# Mutations in a nanobody designed against ribosome-binding factor A

The target was ribosome-binding factor A from Spirochaetota, or possibly one domain of it.

Target sequence: MPELRLKKVETLLQQEISIMINTNKVKDPRVSTLISVFRAEVSKDLNYAKIYVSGMVEEEQIEKSVHALNHAAGFIQAMLRKRLRIKKIPRLSFFQDRSIEEGFIINKKIEGLIS

Starting nanobody, numbered sequentially along the chain: QVQLVETGGGSVQAGDSLTLSCAASERTSNLVMMGWYRQVPGKEREPVAALFNIVGITNYADSVEGRFTISRDNAKNTMYLRMSSLKPEDTAVYYCAAIYRITETRYRAYWGQGTQVTVSS

The predicted pose of the binder on its target:
Amino acid sequence: MPELRLKKVETLLQQEISIMINTNKVKDPRVSTLISVFRAEVSKDLNYAKIYVSGMVEEEQIEKSVHALNHAAGFIQAMLRKRLRIKKIPRLSFFQDRSIEEGFIINKKIEGLIS
Amino acid sequence: QVQLVETGGGSVQAGDSLTLSCAASERTSNLVMMGWYRQVPGKEREPVAALFNIVGITNYADSVEGRFTISRDNAKNTMYLRMSSLKPEDTAVYYCAAIYRITETRYRAYWGQGTQVTVSS
């Protein structure tokens, strides 16, 4: 099943890239260790992957991290080749994940910045 | 629907320890990340500690590294923040937050109501 193989690669990229970020393996101070990979989308031919990151930091810090991660994309791809036993590691592009929705507004104190 | 409830805040002296709890109302098999934020009146909310559930890694803001410890008890569906060597600058309202996966491409963030921590010299 090609769909199962693709999802396994996406899950593997999500996990391994998040580990690299959270253990400071990228070694760029613009990359926050308080973000992680939320989703990976891999093309059917495995030639490229879109990596969506987000976390519990301000949007500006996420943007800085995305810029630095794209600068380091070749390094990250090379590190993945060393760590993983799959034949092809796609080219990586990083994006801010913008799919996080706020839950119910129960605590008006926290939402005071919106008004 | 997930509700987060913080407890354990209070007034302490500098150098003391305090443990905050964050209980989630539902079991959280689709939990992505949990963490603690704090806010001093008139200042922006700042992250304190995060637990990345997918990879099992915890990380901290520089200002609390080595003094605070985040942990989770899955059986009780509760996250903790153990704060030691407290300083007056740790005085803030502390909020817990959690991010859950709703679908393959959608996530939702929930926040607690906050608990006050006051550290006197």

All structures and outcomes described here were computed by a model, and none was measured in an experiment.

## Methionine in place of Ala109

The first variant put methionine in place of Ala109, a binder CDR3 residue whose backbone hydrogen-bonded to the backbone of target Glu101 and Gly103. The predicted effect was neutral. Methionine kept those bonds and reached target Met56, but the added packing apparently counted for little.

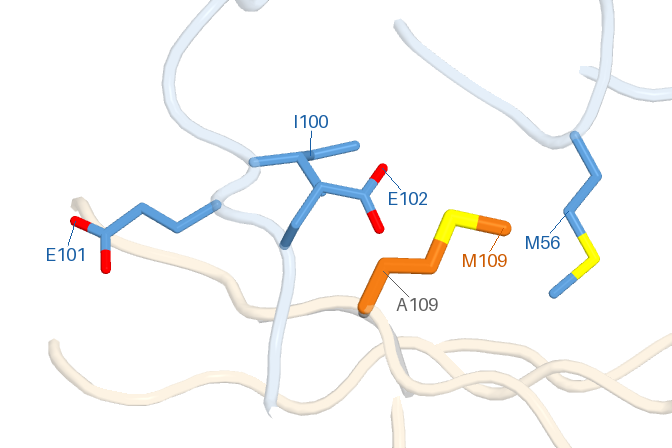
Methionine (orange) in place of Ala109 (gray), with target Met56, Ile100, Glu101 and Glu102 in blue. Throughout, dashed lines are the polar contacts of just the one model drawn; a bond that most other predictions lack is treated as absent in the text.

## Leucine in place of Ala109

Leucine was then substituted for the same alanine, with its backbone bonds to target Glu101 and Gly103. Again the predicted effect was neutral. Leucine lost those bonds but rested against target Phe104, while binder Ile99 met target Met56, so hydrophobic contact may have offset the loss.

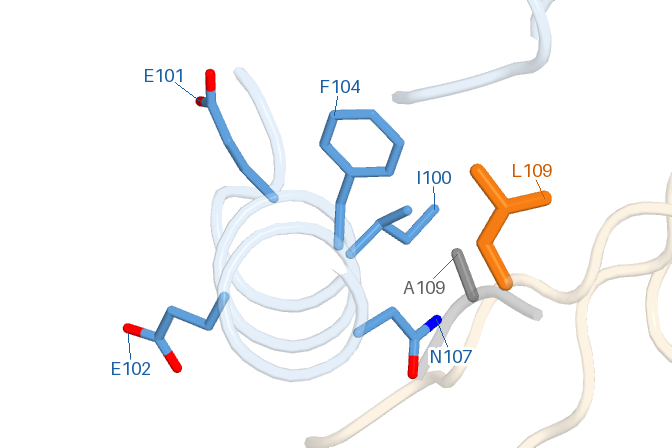
Leucine in place of Ala109, near target Glu101, Glu102 and Phe104.

## Glutamate in place of Tyr107

Binder Tyr107, in CDR3, lay against target Phe38 and Ile100, hydrogen-bonded to the Phe38 backbone, and paired its own backbone with Ser99 and Glu101. With glutamate in its place, the predicted effect was negative. The packing survived and a further bond to Ser99 formed, but the bonds to Phe38 and Glu101 disappeared. The new carboxylate also sat close to target Asp97, and repulsion between them was a likely cost.

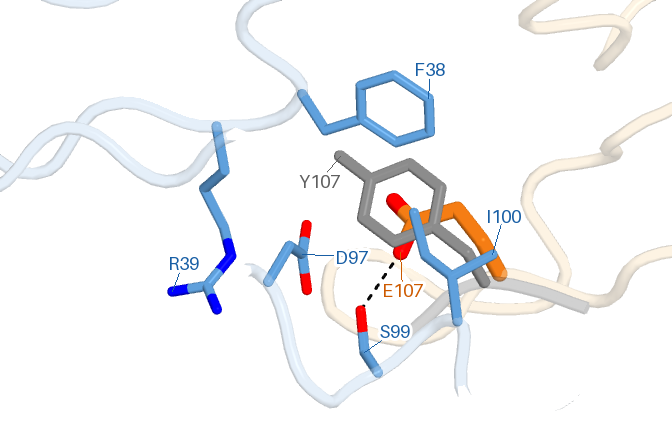
Glutamate in place of Tyr107, among target Phe38, Asp97, Ser99 and Ile100.

## Glutamine in place of Tyr107

Glutamine replaced the same tyrosine, which had bridged target Phe38 and the Ser99–Glu101 segment. This mutation had a neutral predicted effect. Glutamine retained the packing and the Glu101 backbone bond, and hydrogen-bonded to target Ser54 and Asp97. Binder Arg101 took over the bond to Phe38, although binder Val32, Met33 and Tyr37 lost contacts. Since glutamine resembles glutamate in size, the comparison suggested that negative charge had been the earlier problem.

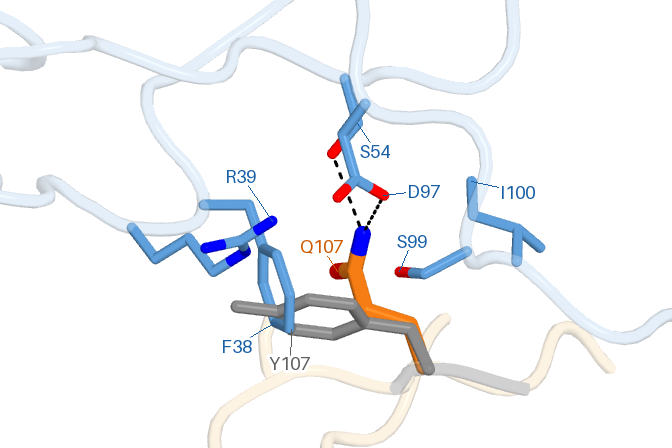
Glutamine in place of Tyr107, with target Phe38, Ser54, Asp97 and Ile100.

## Glutamine in place of Ile54

In CDR2, glutamine took the place of binder Ile54, which only grazed target Gln14 and Gln15. The predicted effect proved neutral. A hydrogen bond to Gln14 formed, while binder Thr105 lost contact with target Arg39. A bond at the margin of the interface may have offered little over bonding to water.

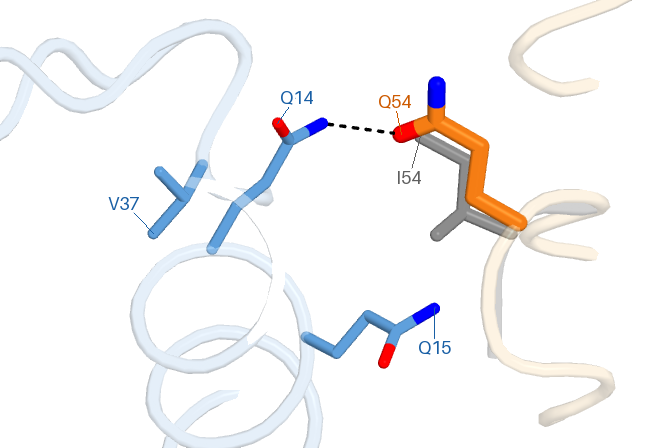
Glutamine in place of Ile54, beside target Gln14, Gln15 and Val37.

## Tyrosine in place of Thr105

Binder Thr105, in CDR3, leaned on target Arg39 and made a backbone hydrogen bond to Ser99. Tyrosine in its place was neutral in predicted effect. Both interactions persisted, and the larger ring found no additional partner.

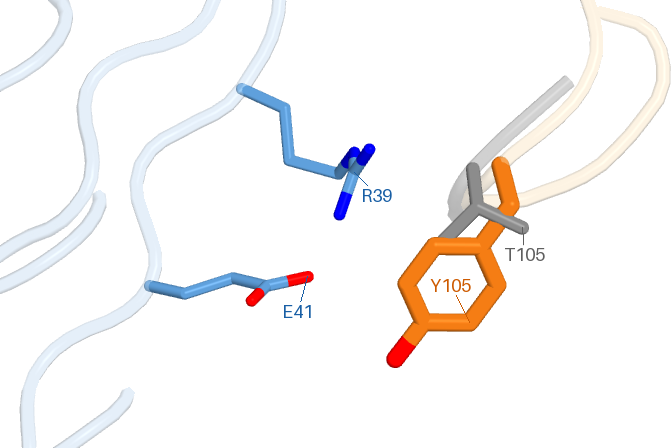
Tyrosine in place of Thr105, near target Arg39 and Glu41.

## Asparagine in place of Phe52

Asparagine was substituted for binder Phe52, a CDR2 residue that lay against target Asn22, Leu34, Ile35 and Ser36. The predicted effect was strongly positive, and this variant became the baseline.

Asn52 gave up most of the ring's packing but stayed against Asn22 and hydrogen-bonded to both Asn22 and Ser36. Nearby, binder Ile54 settled onto target Gln14, and binder Asn59 gained a bond to Asn22. A short amide, able to donate and accept hydrogen bonds, probably satisfied polar groups that the ring had merely covered, and may have let the loop sit closer.

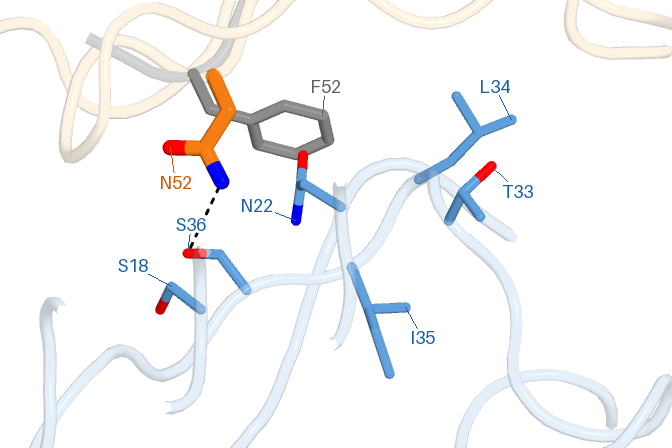
Asparagine in place of Phe52, with target Asn22, Leu34, Ile35 and Ser36.

## Isoleucine in place of Val32

On the Asn52 baseline, isoleucine replaced binder Val32, which touched target Phe38 from CDR1. The predicted effect was neutral. Isoleucine made the same contact, suggesting that valine already sufficed. Elsewhere, binder Trp111 gained a hydrogen bond to target Glu102.

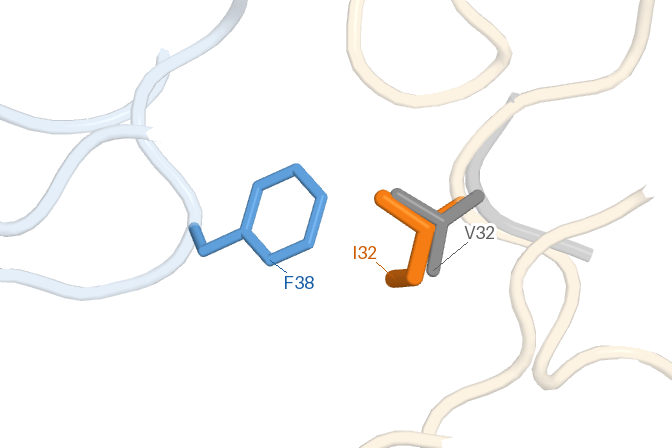
Isoleucine in place of Val32, beside target Phe38.

## Leucine in place of Ile54

Binder Ile54, now resting on target Gln14, was exchanged for leucine, with a neutral predicted effect. Leucine only brushed target Gln14, Ser36 and Val37, and binder Asn59 shifted a hydrogen bond from target Asn22 to Thr33. Close packing at position 54 thus seemed dispensable.

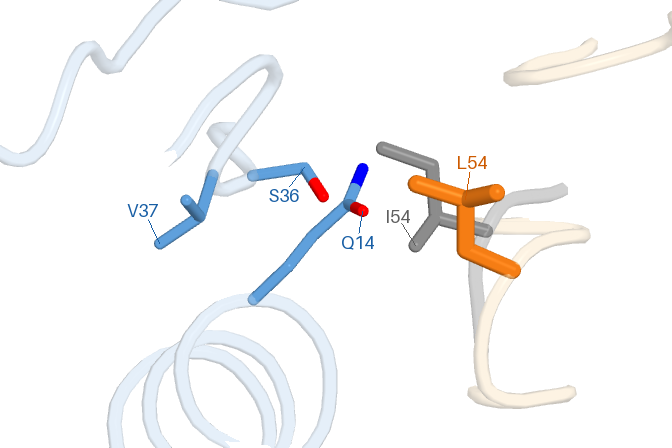
Leucine in place of Ile54, near target Gln14, Ser36 and Val37.

## Tyrosine in place of Asn52

This variant put tyrosine in place of binder Asn52, the hydrogen-bonding partner of target Asn22 and Ser36. Its predicted effect was strongly negative.

Tyrosine lost those bonds, instead bonding to target Gln14, Ser18 and the Val37 backbone while lying against Ser18 and Ser36. The contacts that binder Ile54 and Asn59 had gained alongside Asn52 vanished, and new ones from Ile99, Tyr110 and Trp111 did not compensate. Both aromatic residues had now fared far worse than asparagine, which suggested that the site needed compactness as well as polarity.

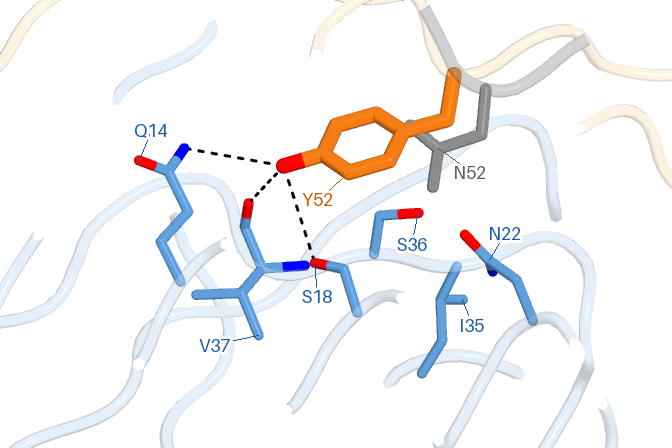
Tyrosine in place of Asn52, with target Gln14, Ser18, Asn22, Ser36 and Val37.

## Glutamate in place of Ala98

Glutamate replaced binder Ala98, a CDR3 residue with no persistent contact with the target. The predicted effect was neutral. Glutamate made none either, which probably explained why its charge was tolerated. Binder Asn59 again traded a bond to target Asn22 for one to Thr33, and binder Ile99 met target Ile100.

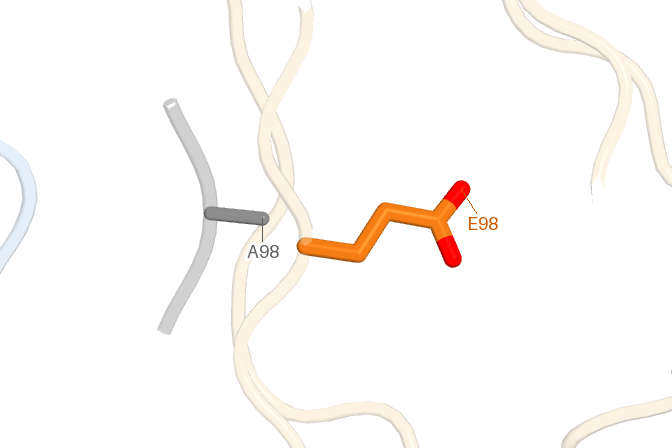
Glutamate in place of Ala98, with no target residue near enough to be drawn.

## Histidine in place of Arg106

Binder Arg106, in CDR3, formed a salt bridge with target Glu101. Histidine in its place had a neutral predicted effect. The bridge was lost and histidine scarcely reached target Ser99, while the bond from binder Trp111 to target Glu102 reappeared. Binder Arg108, which paired with Glu101 in the starting design, may have made Arg106 redundant.

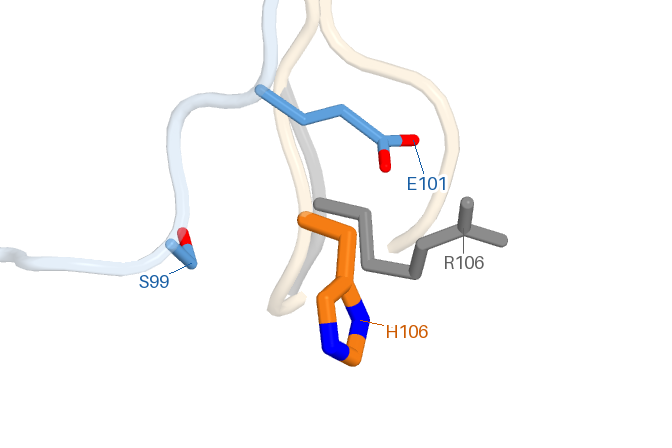
Histidine in place of Arg106, near target Ser99 and Glu101.

## Lysine in place of Ala109

Lysine was substituted for binder Ala109, still paired through its backbone with target Glu101 and Gly103. The predicted effect was positive, and the baseline now carried both Asn52 and Lys109.

Lysine preserved the backbone bonds but formed no salt bridge, despite the neighbouring target glutamates. Binder Trp111 bonded to target Glu102, and binder Asn59 lost a bond to target Asn22. Both changes had also occurred in neutral variants, so the contacts did not explain the gain.

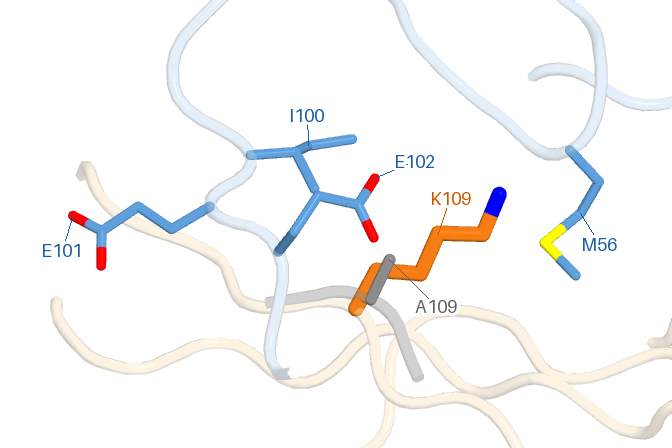
Lysine in place of Ala109, with target Met56, Ile100, Glu101 and Glu102.

## Serine in place of Gly35

Binder Gly35, in CDR1, made only glancing contact with target Met56. With serine in its place, the predicted effect was strongly negative. Serine pressed against Met56 and binder Asn59 regained its bond to target Asn22, but binder Met33, Ile54 and Val55 lost their contacts with target Gly55, Gln14 and Gln15, respectively. Even this small side chain may have crowded Met56 and displaced the surrounding surface.

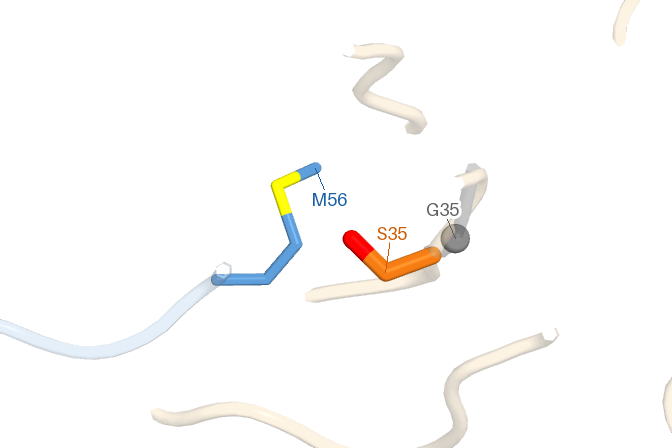
Serine in place of Gly35, next to target Met56.

## Asparagine in place of Lys109

Asparagine replaced binder Lys109, whose contacts were the backbone bonds to target Glu101 and Gly103. Against the lysine baseline, the predicted effect was neutral. Those bonds remained, binder Arg45 formed a salt bridge with target Glu58, and binder Tyr37 and Asn59 bonded to the target's Val57 backbone and Asn22, respectively. A positive charge therefore did not appear essential at position 109.

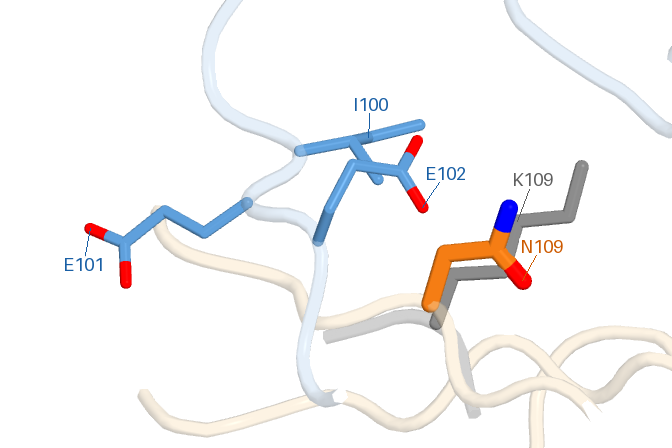
Asparagine in place of Lys109, near target Ile100, Glu101 and Glu102.

## Leucine in place of Ile54, alongside Lys109

Leucine was tried on the Asn52 and Lys109 baseline in place of binder Ile54, which still rested on target Gln14. As before, the predicted effect was neutral. Leucine lightly touched target Gln14, Ser36 and Val37, with no changes elsewhere, consistent with a tolerant position.

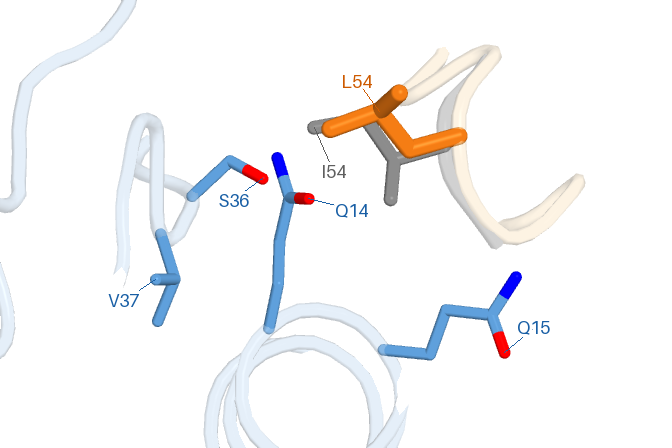
Leucine in place of Ile54, with target Gln14, Gln15, Ser36 and Val37.

## The resulting design

The best design carried asparagine in place of Phe52 and lysine in place of Ala109. Relative to the start, their combined predicted effect was strongly positive, and the interface was modelled with confidence.

Final sequence: QVQLVETGGGSVQAGDSLTLSCAASERTSNLVMMGWYRQVPGKEREPVAALNNIVGITNYADSVEGRFTISRDNAKNTMYLRMSSLKPEDTAVYYCAAIYRITETRYRKYWGQGTQVTVSS

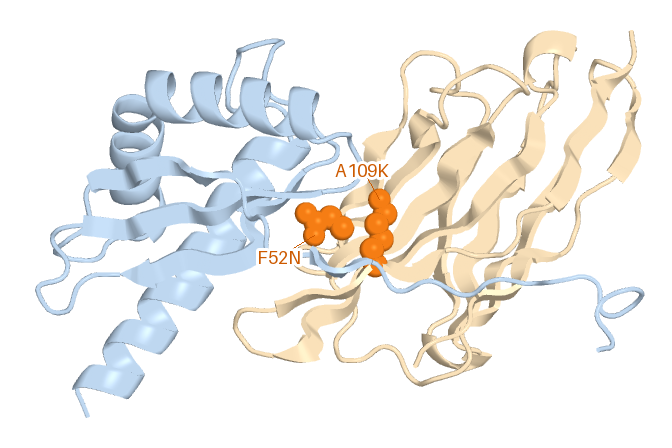
The whole final complex, with the target pale blue, the binder pale orange and the side chains that differ from the start as orange spheres.

## What the predictions favored against this target

The clearest preference was for a compact, hydrogen-bonding side chain at binder position 52, where asparagine engaged target Asn22 and Ser36. Hydrophobic contacts carried much of the remaining interface: binder Val32, Met33, Ile99 and Tyr107 covered target Phe38; binder Met33, Tyr37, Ala50 and Ile99 surrounded target Met56; and binder Val55 and Ile57 met target Ile19. Of these, only positions 32 and 107 were varied, accepting isoleucine and glutamine, respectively.

CDR3 paired its backbone with target Glu101 and Gly103 through positions 107 and 109, while binder Glu104 and Arg108 formed salt bridges with target Lys7 and Glu101. At position 109, the predictions favored lysine over alanine, with asparagine comparable to lysine. Binder positions 54, 98, 105 and 106 tolerated the mutations tried.

The predictions argued against an aromatic ring at binder position 52, a negative charge at 107 beside target Asp97, and even a side chain as small as serine at 35, where glycine appeared to leave room for target Met56.